The target is corrinoid adenosyltransferase: MKTRLGKGDDGTTRLADGTRVRKSDPRVAACGELDELNCRLGAARAALPRRLRGLSRSLLRIQTELFEIGGRKPPPGRFVRALELELRAMQTALPSLEGFVLPGGRRASVELHLARSACRRAERAAAALSRPAPGALPYLNRLSDWLFAAARRAS

The starting antibody Fv, with its heavy chain (HC) and light chain (LC) each numbered sequentially, was: VH: EVQLVESGGGLVQPGGSLRLSCAASGFTFSKFGIHWVRQAPGKGLEWVASIRPRSGRTSYADSVKGRFTISADTSKNTAYLQMNSLRAEDTAVYYCARNWYIVTHSGGYRDHPLDYWGQGTLVTVSS VL: DIQMTQSPSSLSASVGDRVTITCRASQSISYYLAWYQQKPGKAPKLLIYSSYVLESGVPSRFSGSRSGTDFTLTISSLQPEDFATYYCQQSYSSPFTFGQGTKVEIK

In silico complex, binder last:
């Protein structure tokens, strides 16, 4: 396969399903937000300490799942359920919250908050589509909650 | 194993009162929301009230506001429904059910649906 | 209040049939829709949440979908244990209202 360099020279680009569209298309924006989110997850993985290797494995799984969603594959319900099982476990182990949490502190926690923010942008971009991939919104919504709990765990 | 056991149902005259209990076990009670859902004989399900035991935050259906009070005692892992000024239309099987909920970064909550239900307790309001 | 309208109110089907039940919300509830199964004399059991996510232990013949404010529960091949009443519920905002129910009976 040739490299992708130069494949947008005429103001168009190709969606993962092969459809050629203008770069201004909302679907291109949503794909771009998913790509940034995945990059942020990679950055968070790079910052995680060894004591959180279980969290690192979960992030790698999530990156793979996001790649499939970026390819316009509807996420199966088991992806959401896996996030929820992990989220419930993290929330049970974490102290109860009485208010807002300011992002800050250890680098891994900061990176996870940045990923959470990117996830919320990706969710809004997907929600703006006339025909979002089925299941993408529940997945992205739950992932932002997961990243919040993960950021607290990494703090 | 998760269990929710309702008690306190019975026969009561219109205008009377009853207190239902929902004893919980097999999970961290303070981390879940508790709901009451009722079902009149031969009819569908009607959501009645909910509480988050940790914060004490409550919510009610319009049909019971001012007459019913939901409460929880986390030291006993038990939720309660105090039902006052009972009417014939309150006749139903009352189910206790739980949901987990997500605490968001802004301090809000997202509610999961009701994943475990008790066996129900019958309340009959009749002369 | 958000009203949930189920259809049909009842249906008769044979083992092996594909069964479809619909639920319509009176306003947008996004994807916050659950399906419950209730057998006579028993408490309801959660089947599906977030419109399409199967609860643990629920057979894969059950599926859910959403189109705008219209939601569908499908049983791809009806089994004897699936004869029950099915309810939808919105979990978008309090009060968390239920549909009227759909009774699935053996033909």
């Amino acid at each position: 396969m040739k490299t992708r360099l130069g494949k947008g020279d005429d103001g168009t680009t190709r969606l993962a399903d092969g459809t050629r569209v203008r770069k201004s298309d909302p679907r291109v924006a949503a794909c771009g937000e998913l790509d940034e989110l995945n990059c942020r997850l990679g950055a968070a993985r790079a910052a995680l300490p060894r004591r959180l290797r279980g969290l690192s494995r979960s992030l790698l799984r999530i990156q793979t799942e996001l790649f499939e969603i970026g390819g316009r594959k509807p996420p199966p319900g088991r992806f959401v359920r896996a996030l929820e099982l992990e989220l419930r476990a993290m929330q049970t182990a974490l102290p109860s919250l009485e208010g807002f949490v300011l992002p800050g502190g250890r680098r891994a926690s900061v990176e996870l908050h940045l990923a959470r923010s990117a996830c919320r942008r990706a969710e809004r971009a997907a929600a703006a589509l006339s025909r979002p991939a089925p299941g993408a919104l529940p997945y992205l919504n739950r992932l932002s909650d997961w990243l919040f709990a993960a950021a607290r765990r990494a703090s | 194993e998760v269990q929710l056991v309702e008690s306190g149902g019975g026969l009561v005259q219109p205008g009377g009162s009853l207190r239902l209990s929902c004893a919980a076990s097999g999970f961290t009670f303070s981390k879940f929301g508790i709901h009451w859902v009722r079902q009149a004989p031969g009819k569908g399900l009607e959501w009645v009230a909910s509480i988050r035991p940790r914060s004490g935050r409550t919510s009610y259906a319009d049909s019971v506001k001012g007459r019913f009070t939901i409460s929880a005692d986390t030291s006993k892992n038990t939720a309660y429904l105090q039902m006052n000024s009972l009417r014939a239309e309150d006749t139903a099987v009352y189910y206790c059910a739980r949901n987990w909920y997500i605490v968001t970064h802004s301090g809000g909550y997202r509610d999961h649906p009701l994943d475990y239900w008790g066996q129900g307790t019958l309340v009959t309001v009749s002369s | 209040d958000i009203q949930m309208t189920q259809s049909p109110s009842s249906l008769s089907a044979s083992v092996g049939d594909r069964v479809t039940i619909t639920c319509r919300a009176s306003q947008s509830i996004s994807y916050y829709l659950a399906w419950y199964q209730q057998k006579p004399g028993k408490a309801p059991k959660l089947l599906i949440y977030s419109s399409y996510v199967l609860e643990s232990g629920v057979p894969s013949r059950f599926s859910g979908s959403r189109s705008g404010t219209d939601f569908t529960l499908t049983i791809s091949s009806l089994q004897p244990e699936d004869f029950a009443t099915y309810y939808c519920q919105q979990s978008y905002s309090s009060p968390f209202t239920f549909g009227q129910g759909t009774k699935v009976e053996i033909k």

All structures and effects on binding here are a prediction model's presumably reasonable guesses, and none was measured.

The first candidate put serine in place of HC Asp115, which formed a salt bridge with target Arg88, and glutamine in place of LC Glu55, which grazed target Arg81. Predicted binding was far weaker than for the start, which remained the working design. No reliable complex emerged. Removing two acids beside two arginines probably cost charge complementarity.

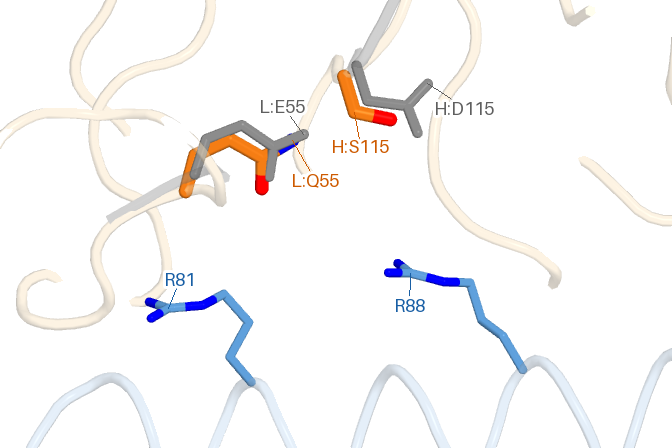
LC Glu55 to glutamine and HC Asp115 to serine near target Arg81 and Arg88, with old side chains gray, new ones orange and target residues blue. Dashes in these pictures mark polar contacts in a single prediction; the description keeps to bonds found in a majority of the models.

Next came serine in place of HC Thr28, which brushed target Thr92, and proline in place of HC Arg110, which hydrogen-bonded to target Asn141 and paired with Asp145. This candidate ranked far lower and could not be placed with confidence. Proline could make neither side-chain bond and may also have distorted CDR-H3.

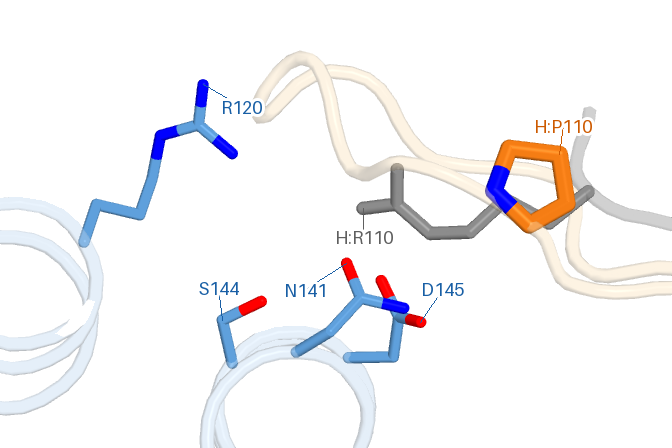
HC Arg110 to proline, near target Asn141 and Asp145.

Alanine was then tried in place of HC Lys31, a hydrogen-bond partner of target Ser96, with phenylalanine in place of HC His105, which hydrogen-bonded to target Arg116 and lay against Arg120 and Phe148. Predicted affinity was higher, and this became the working design. HC Ala31 rested on target Thr92, while HC Phe105 met target Val101, Pro103, His113, Arg116 and Phe148. A nonpolar ring plausibly suited that partly hydrophobic patch, though either mutation could have supplied the gain.

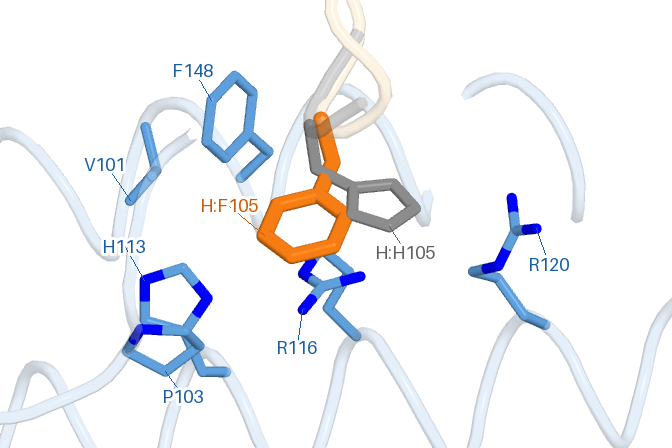
HC His105 to phenylalanine, among target Val101, Pro103, His113, Arg116 and Phe148.

Another candidate had phenylalanine in place of HC Trp100, which covered target Glu84, Leu87 and Arg88, and alanine in place of HC Val103, which touched target Gln91 and Leu97. It ranked about the same and was not kept. The smaller ring lay against target Arg88 and Gln91. Alanine preserved a hydrogen bond to that glutamine, which came from the backbone and so needed no particular side chain.

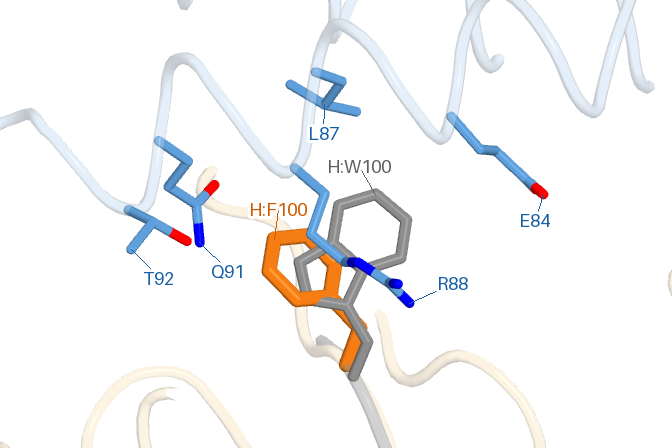
HC Trp100 to phenylalanine, beside target Glu84, Leu87, Arg88 and Gln91.

Leucine went in place of HC Phe105, in the patch around target Phe148, and arginine in place of LC Tyr52, which touched target Gly135 and Pro138. With them came isoleucine in place of LC Leu54 and glutamine in place of LC Ser56, both beside target Arg81. The result was expected to be a much weaker binder. Leucine missed target Pro103 and His113, and arginine traded the tyrosine's contacts for target Pro134. Either loss could have contributed.

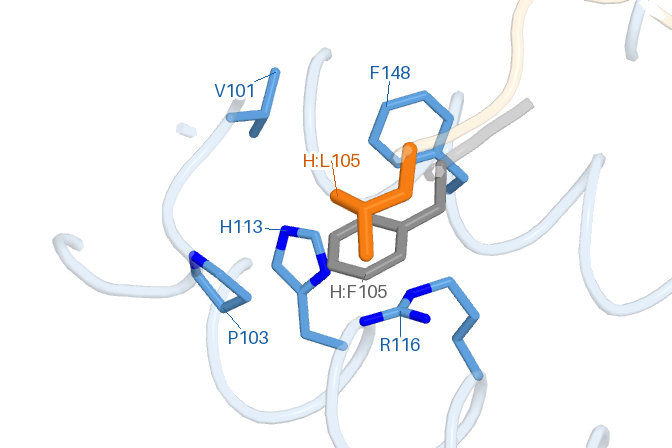
HC Phe105 to leucine, with target Pro103, His113, Arg116 and Phe148.

The next pair was glutamine in place of HC Phe32, which leaned on target Arg88, and tyrosine in place of HC Thr104, in faint contact with target Asp145 and Phe148. Predicted affinity was far lower, with no trustworthy binding geometry. The bulky tyrosine may not have fitted, or the lost ring may have supported the loops.

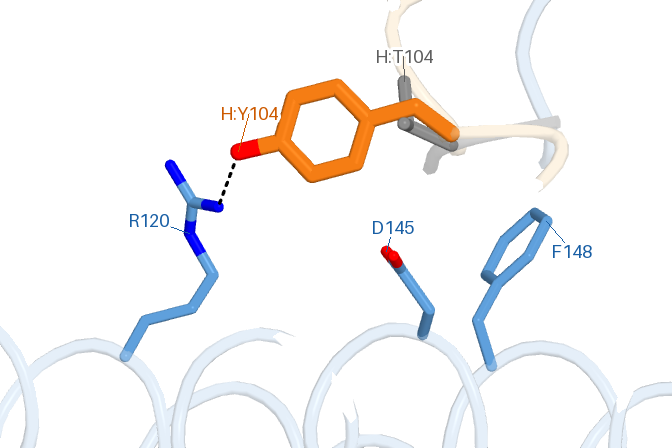
HC Thr104 to tyrosine, near target Arg120, Asp145 and Phe148.

Arginine in place of HC Trp100 and threonine in place of LC Tyr49 changed two rings that touched target Glu84, the tyrosine also hydrogen-bonding to it. Together they were expected to hurt greatly. The model found no convincing arrangement. Lost aromatic packing and a new positive charge near target Arg88 were plausible causes.

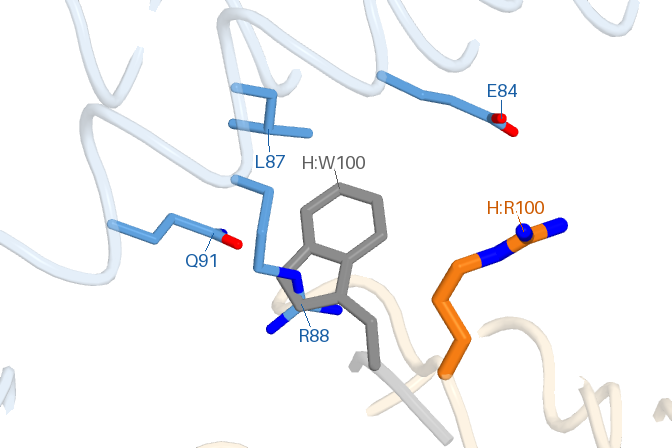
HC Trp100 to arginine, beside target Glu84, Leu87 and Arg88.

Isoleucine in place of HC Phe32, the ring against target Arg88, was combined with aspartate in place of LC Tyr52, which lay on target Gly135 and Pro138. The candidate ranked lower. Isoleucine made no consistent contact, and aspartate kept a hydrogen bond to the backbone of target Gly135 but lost the packing. That bond alone may have been a poor substitute for a broad ring against proline.

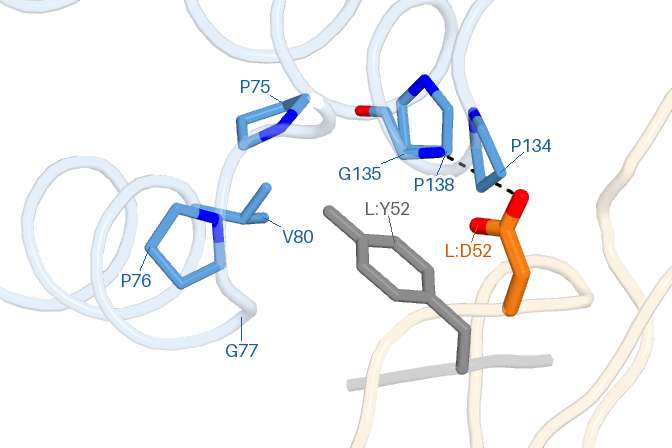
LC Tyr52 to aspartate, near target Pro134, Gly135 and Pro138.

One candidate carried aspartate in place of both HC Phe105, near target Arg116, and LC Tyr49, bonded to target Glu84. It also had glutamine in place of HC Thr28, on target Thr92, and glutamate in place of LC Ser56, by target Arg81. Predicted binding was weaker. HC Asp105 formed salt bridges with target Arg116 and Arg120, and LC Asp49 with target Arg142. These apparently did not make up for reduced nonpolar packing and an acid placed beside target Glu84.

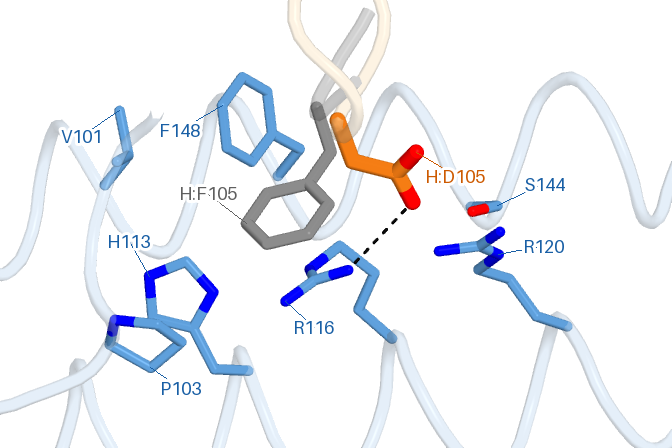
HC Phe105 to aspartate, with target Arg116, Arg120 and Phe148.

Tyrosine was put in place of both HC Thr28, on target Thr92, and HC Phe105, in the patch around target Phe148. Alongside came lysine in place of LC Tyr31 and phenylalanine in place of LC Tyr52, hydrogen-bond partners of target Asn141 and Gly135 respectively. This combination ranked far lower. It yielded no dependable structure, so contacts could not explain the drop.

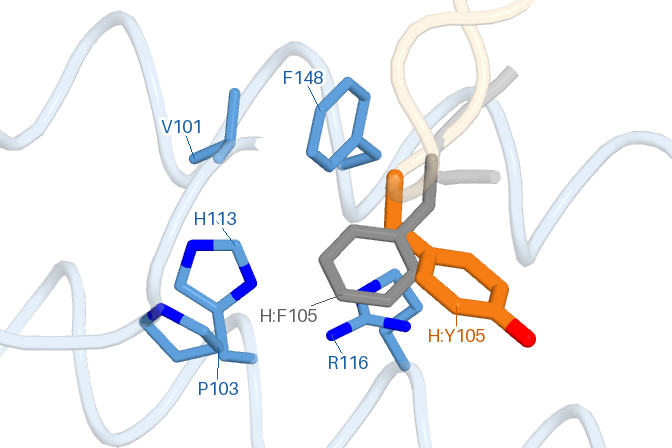
HC Phe105 to tyrosine, among target Pro103, His113 and Phe148.

The following candidate had lysine in place of HC Arg98, close to target Arg88, and valine in place of HC Phe105, on the target's Phe148 patch. It added histidine in place of LC Tyr49, bonded to target Glu84, and phenylalanine in place of LC Ser50, which skimmed target Pro138. Predicted affinity was essentially unchanged, and the working design stood. Valine touched only target Arg116 and Phe148, histidine preserved the tyrosine's interactions, and the new phenylalanine covered target Pro138 and Arg142. Packing gained at one site may have offset packing lost at another.

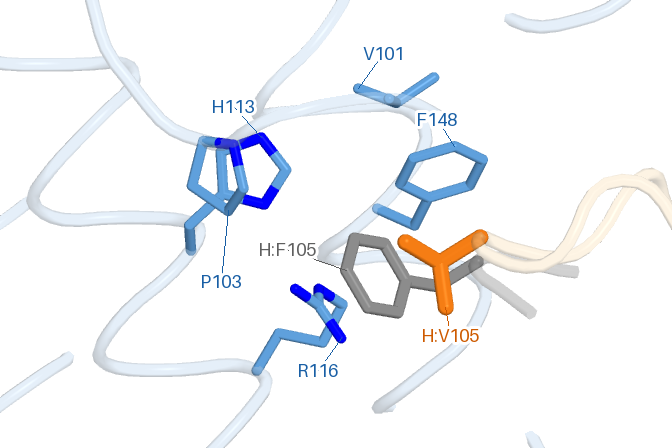
HC Phe105 to valine, with target Pro103, Arg116 and Phe148.

Alanine in place of HC Val103, which touched target Gln91 and Leu97, returned with threonine in place of HC His112, which just reached target Glu84. The pair was expected to help, and both entered the working design. Alanine kept the backbone bond to target Gln91 and the contact with Leu97, threonine made no lasting contact, and HC Tyr109 gained a hydrogen bond to the backbone of target Leu97. The benefit may have been indirect, through a resettling of CDR-H3.

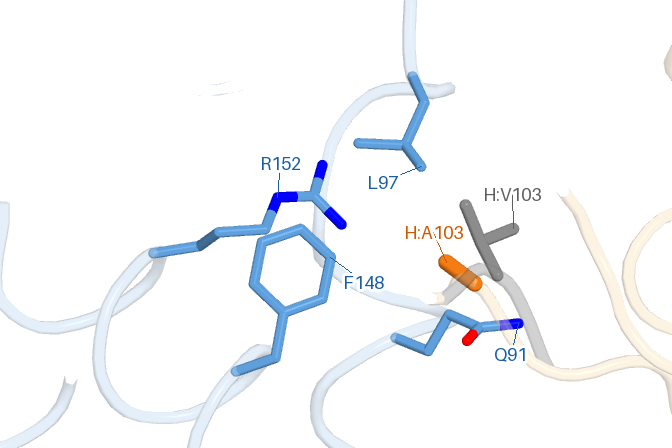
HC Val103 to alanine, near target Gln91 and Leu97.

Phenylalanine was again put in place of HC Trp100, on target Glu84, Leu87 and Arg88, now with isoleucine in place of LC Tyr31, which touched target Leu137 and Pro138 and hydrogen-bonded to Asn141. Glycine in place of HC Ser106 and leucine in place of LC Pro95 changed residues without regular target contact. Predicted binding was stronger, and all four mutations were carried forward. HC Phe100 met target Arg88 and Gln91, glycine lightly touched target Phe100, and leucine stayed off the interface. Isoleucine retained the packing without the hydrogen bond, suggesting that a nonpolar surface sufficed there, but no single mutation could be credited.

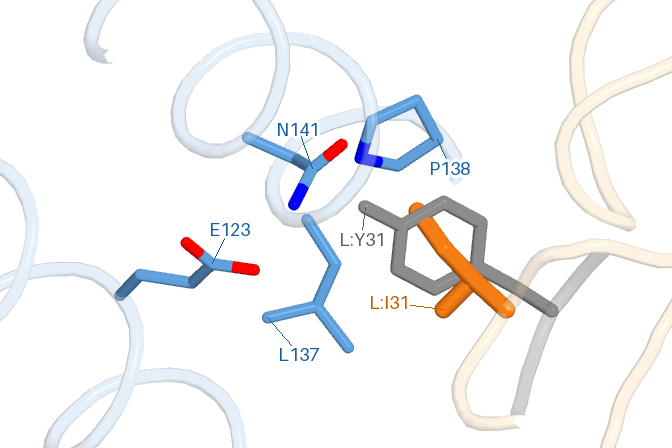
LC Tyr31 to isoleucine, beside target Leu137, Pro138 and Asn141.

Then came isoleucine in place of HC Arg98, near the like-charged target Arg88, and alanine in place of LC Ser50, which now rested on target Pro138. This was expected to be a far weaker binder, and its placement was uncertain. Despite the apparent repulsion, HC Arg98 may have helped shape CDR-H3, a role lysine could perhaps share.

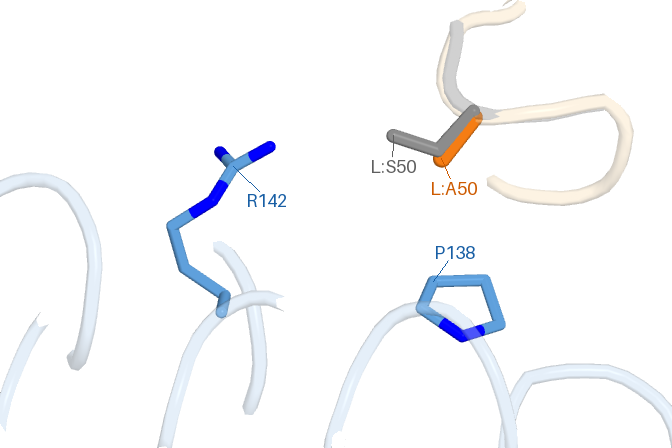
LC Ser50 to alanine, laid onto the working design's pose near target Pro138 and Arg142.

Glutamate in place of HC Arg98, by target Arg88, was paired with threonine in place of HC Arg110, the salt-bridge partner of target Asp145. Predicted affinity was much lower, and no credible complex formed. Any attraction the new acid offered was probably outweighed by disturbing the loop or its contacts.

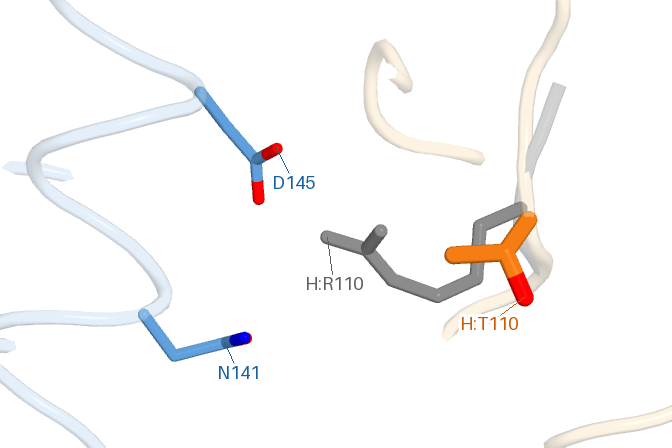
HC Arg110 to threonine, laid onto the working design's pose near target Asn141 and Asp145.

Tyrosine in place of HC Phe32, now only brushing target Arg88, came with arginine in place of HC Gly107, which skirted target Leu97, Gly99 and Phe100. The candidate ranked about level and was not adopted. Both new side chains made only marginal contact. HC Arg110 also lost its salt bridge to target Asp145, suggesting that this bond was not indispensable.

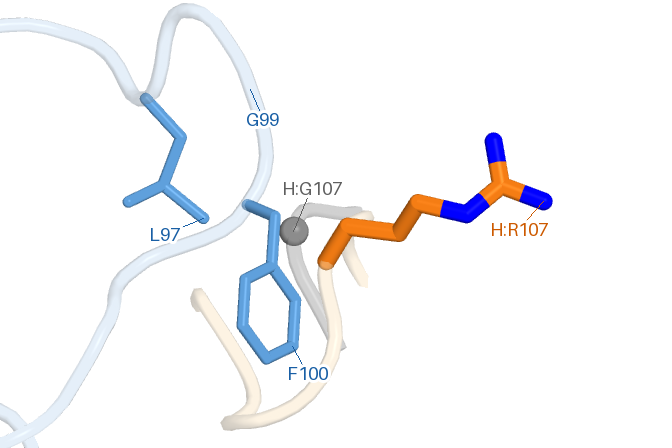
HC Gly107 to arginine, near target Leu97, Gly99 and Phe100.

The best design combined HC Ala31, Phe100, Ala103, Phe105, Gly106 and Thr112 with LC Ile31 and Leu95, and its predicted affinity was far higher than the start's: VH: EVQLVESGGGLVQPGGSLRLSCAASGFTFSAFGIHWVRQAPGKGLEWVASIRPRSGRTSYADSVKGRFTISADTSKNTAYLQMNSLRAEDTAVYYCARNFYIATFGGGYRDTPLDYWGQGTLVTVSS VL: DIQMTQSPSSLSASVGDRVTITCRASQSISIYLAWYQQKPGKAPKLLIYSSYVLESGVPSRFSGSRSGTDFTLTISSLQPEDFATYYCQQSYSSLFTFGQGTKVEIK

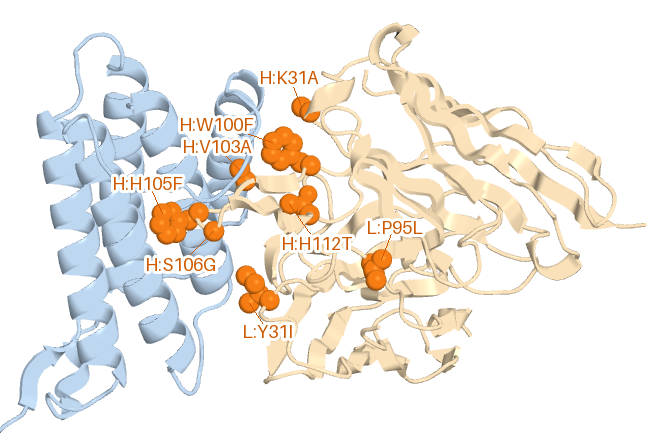
The whole final complex, with the target pale blue, the binder pale orange and side chains that differ from the start as orange spheres.

The predictions favored an interface led by CDR-H3: an aromatic ring at HC 100 against target Arg88, backbone hydrogen bonds from HC 101 and 103 to target Gln91, and HC Ile102 against target Leu87 and Arg142. At HC 105, phenylalanine covered the patch around target Phe148 most fully. The light chain contributed a hydrogen-bonding ring at LC 49 for target Glu84, and nonpolar or aromatic surfaces at LC 31 and 52 around target Pro138.

The predictions also favored keeping HC Asp115 opposite target Arg88, a positive residue at HC 98 and arginine at HC 110. They disfavored candidates that replaced interface rings with charged side chains, even when new salt bridges formed. Because mutations always came in groups, each of these preferences remained an inference.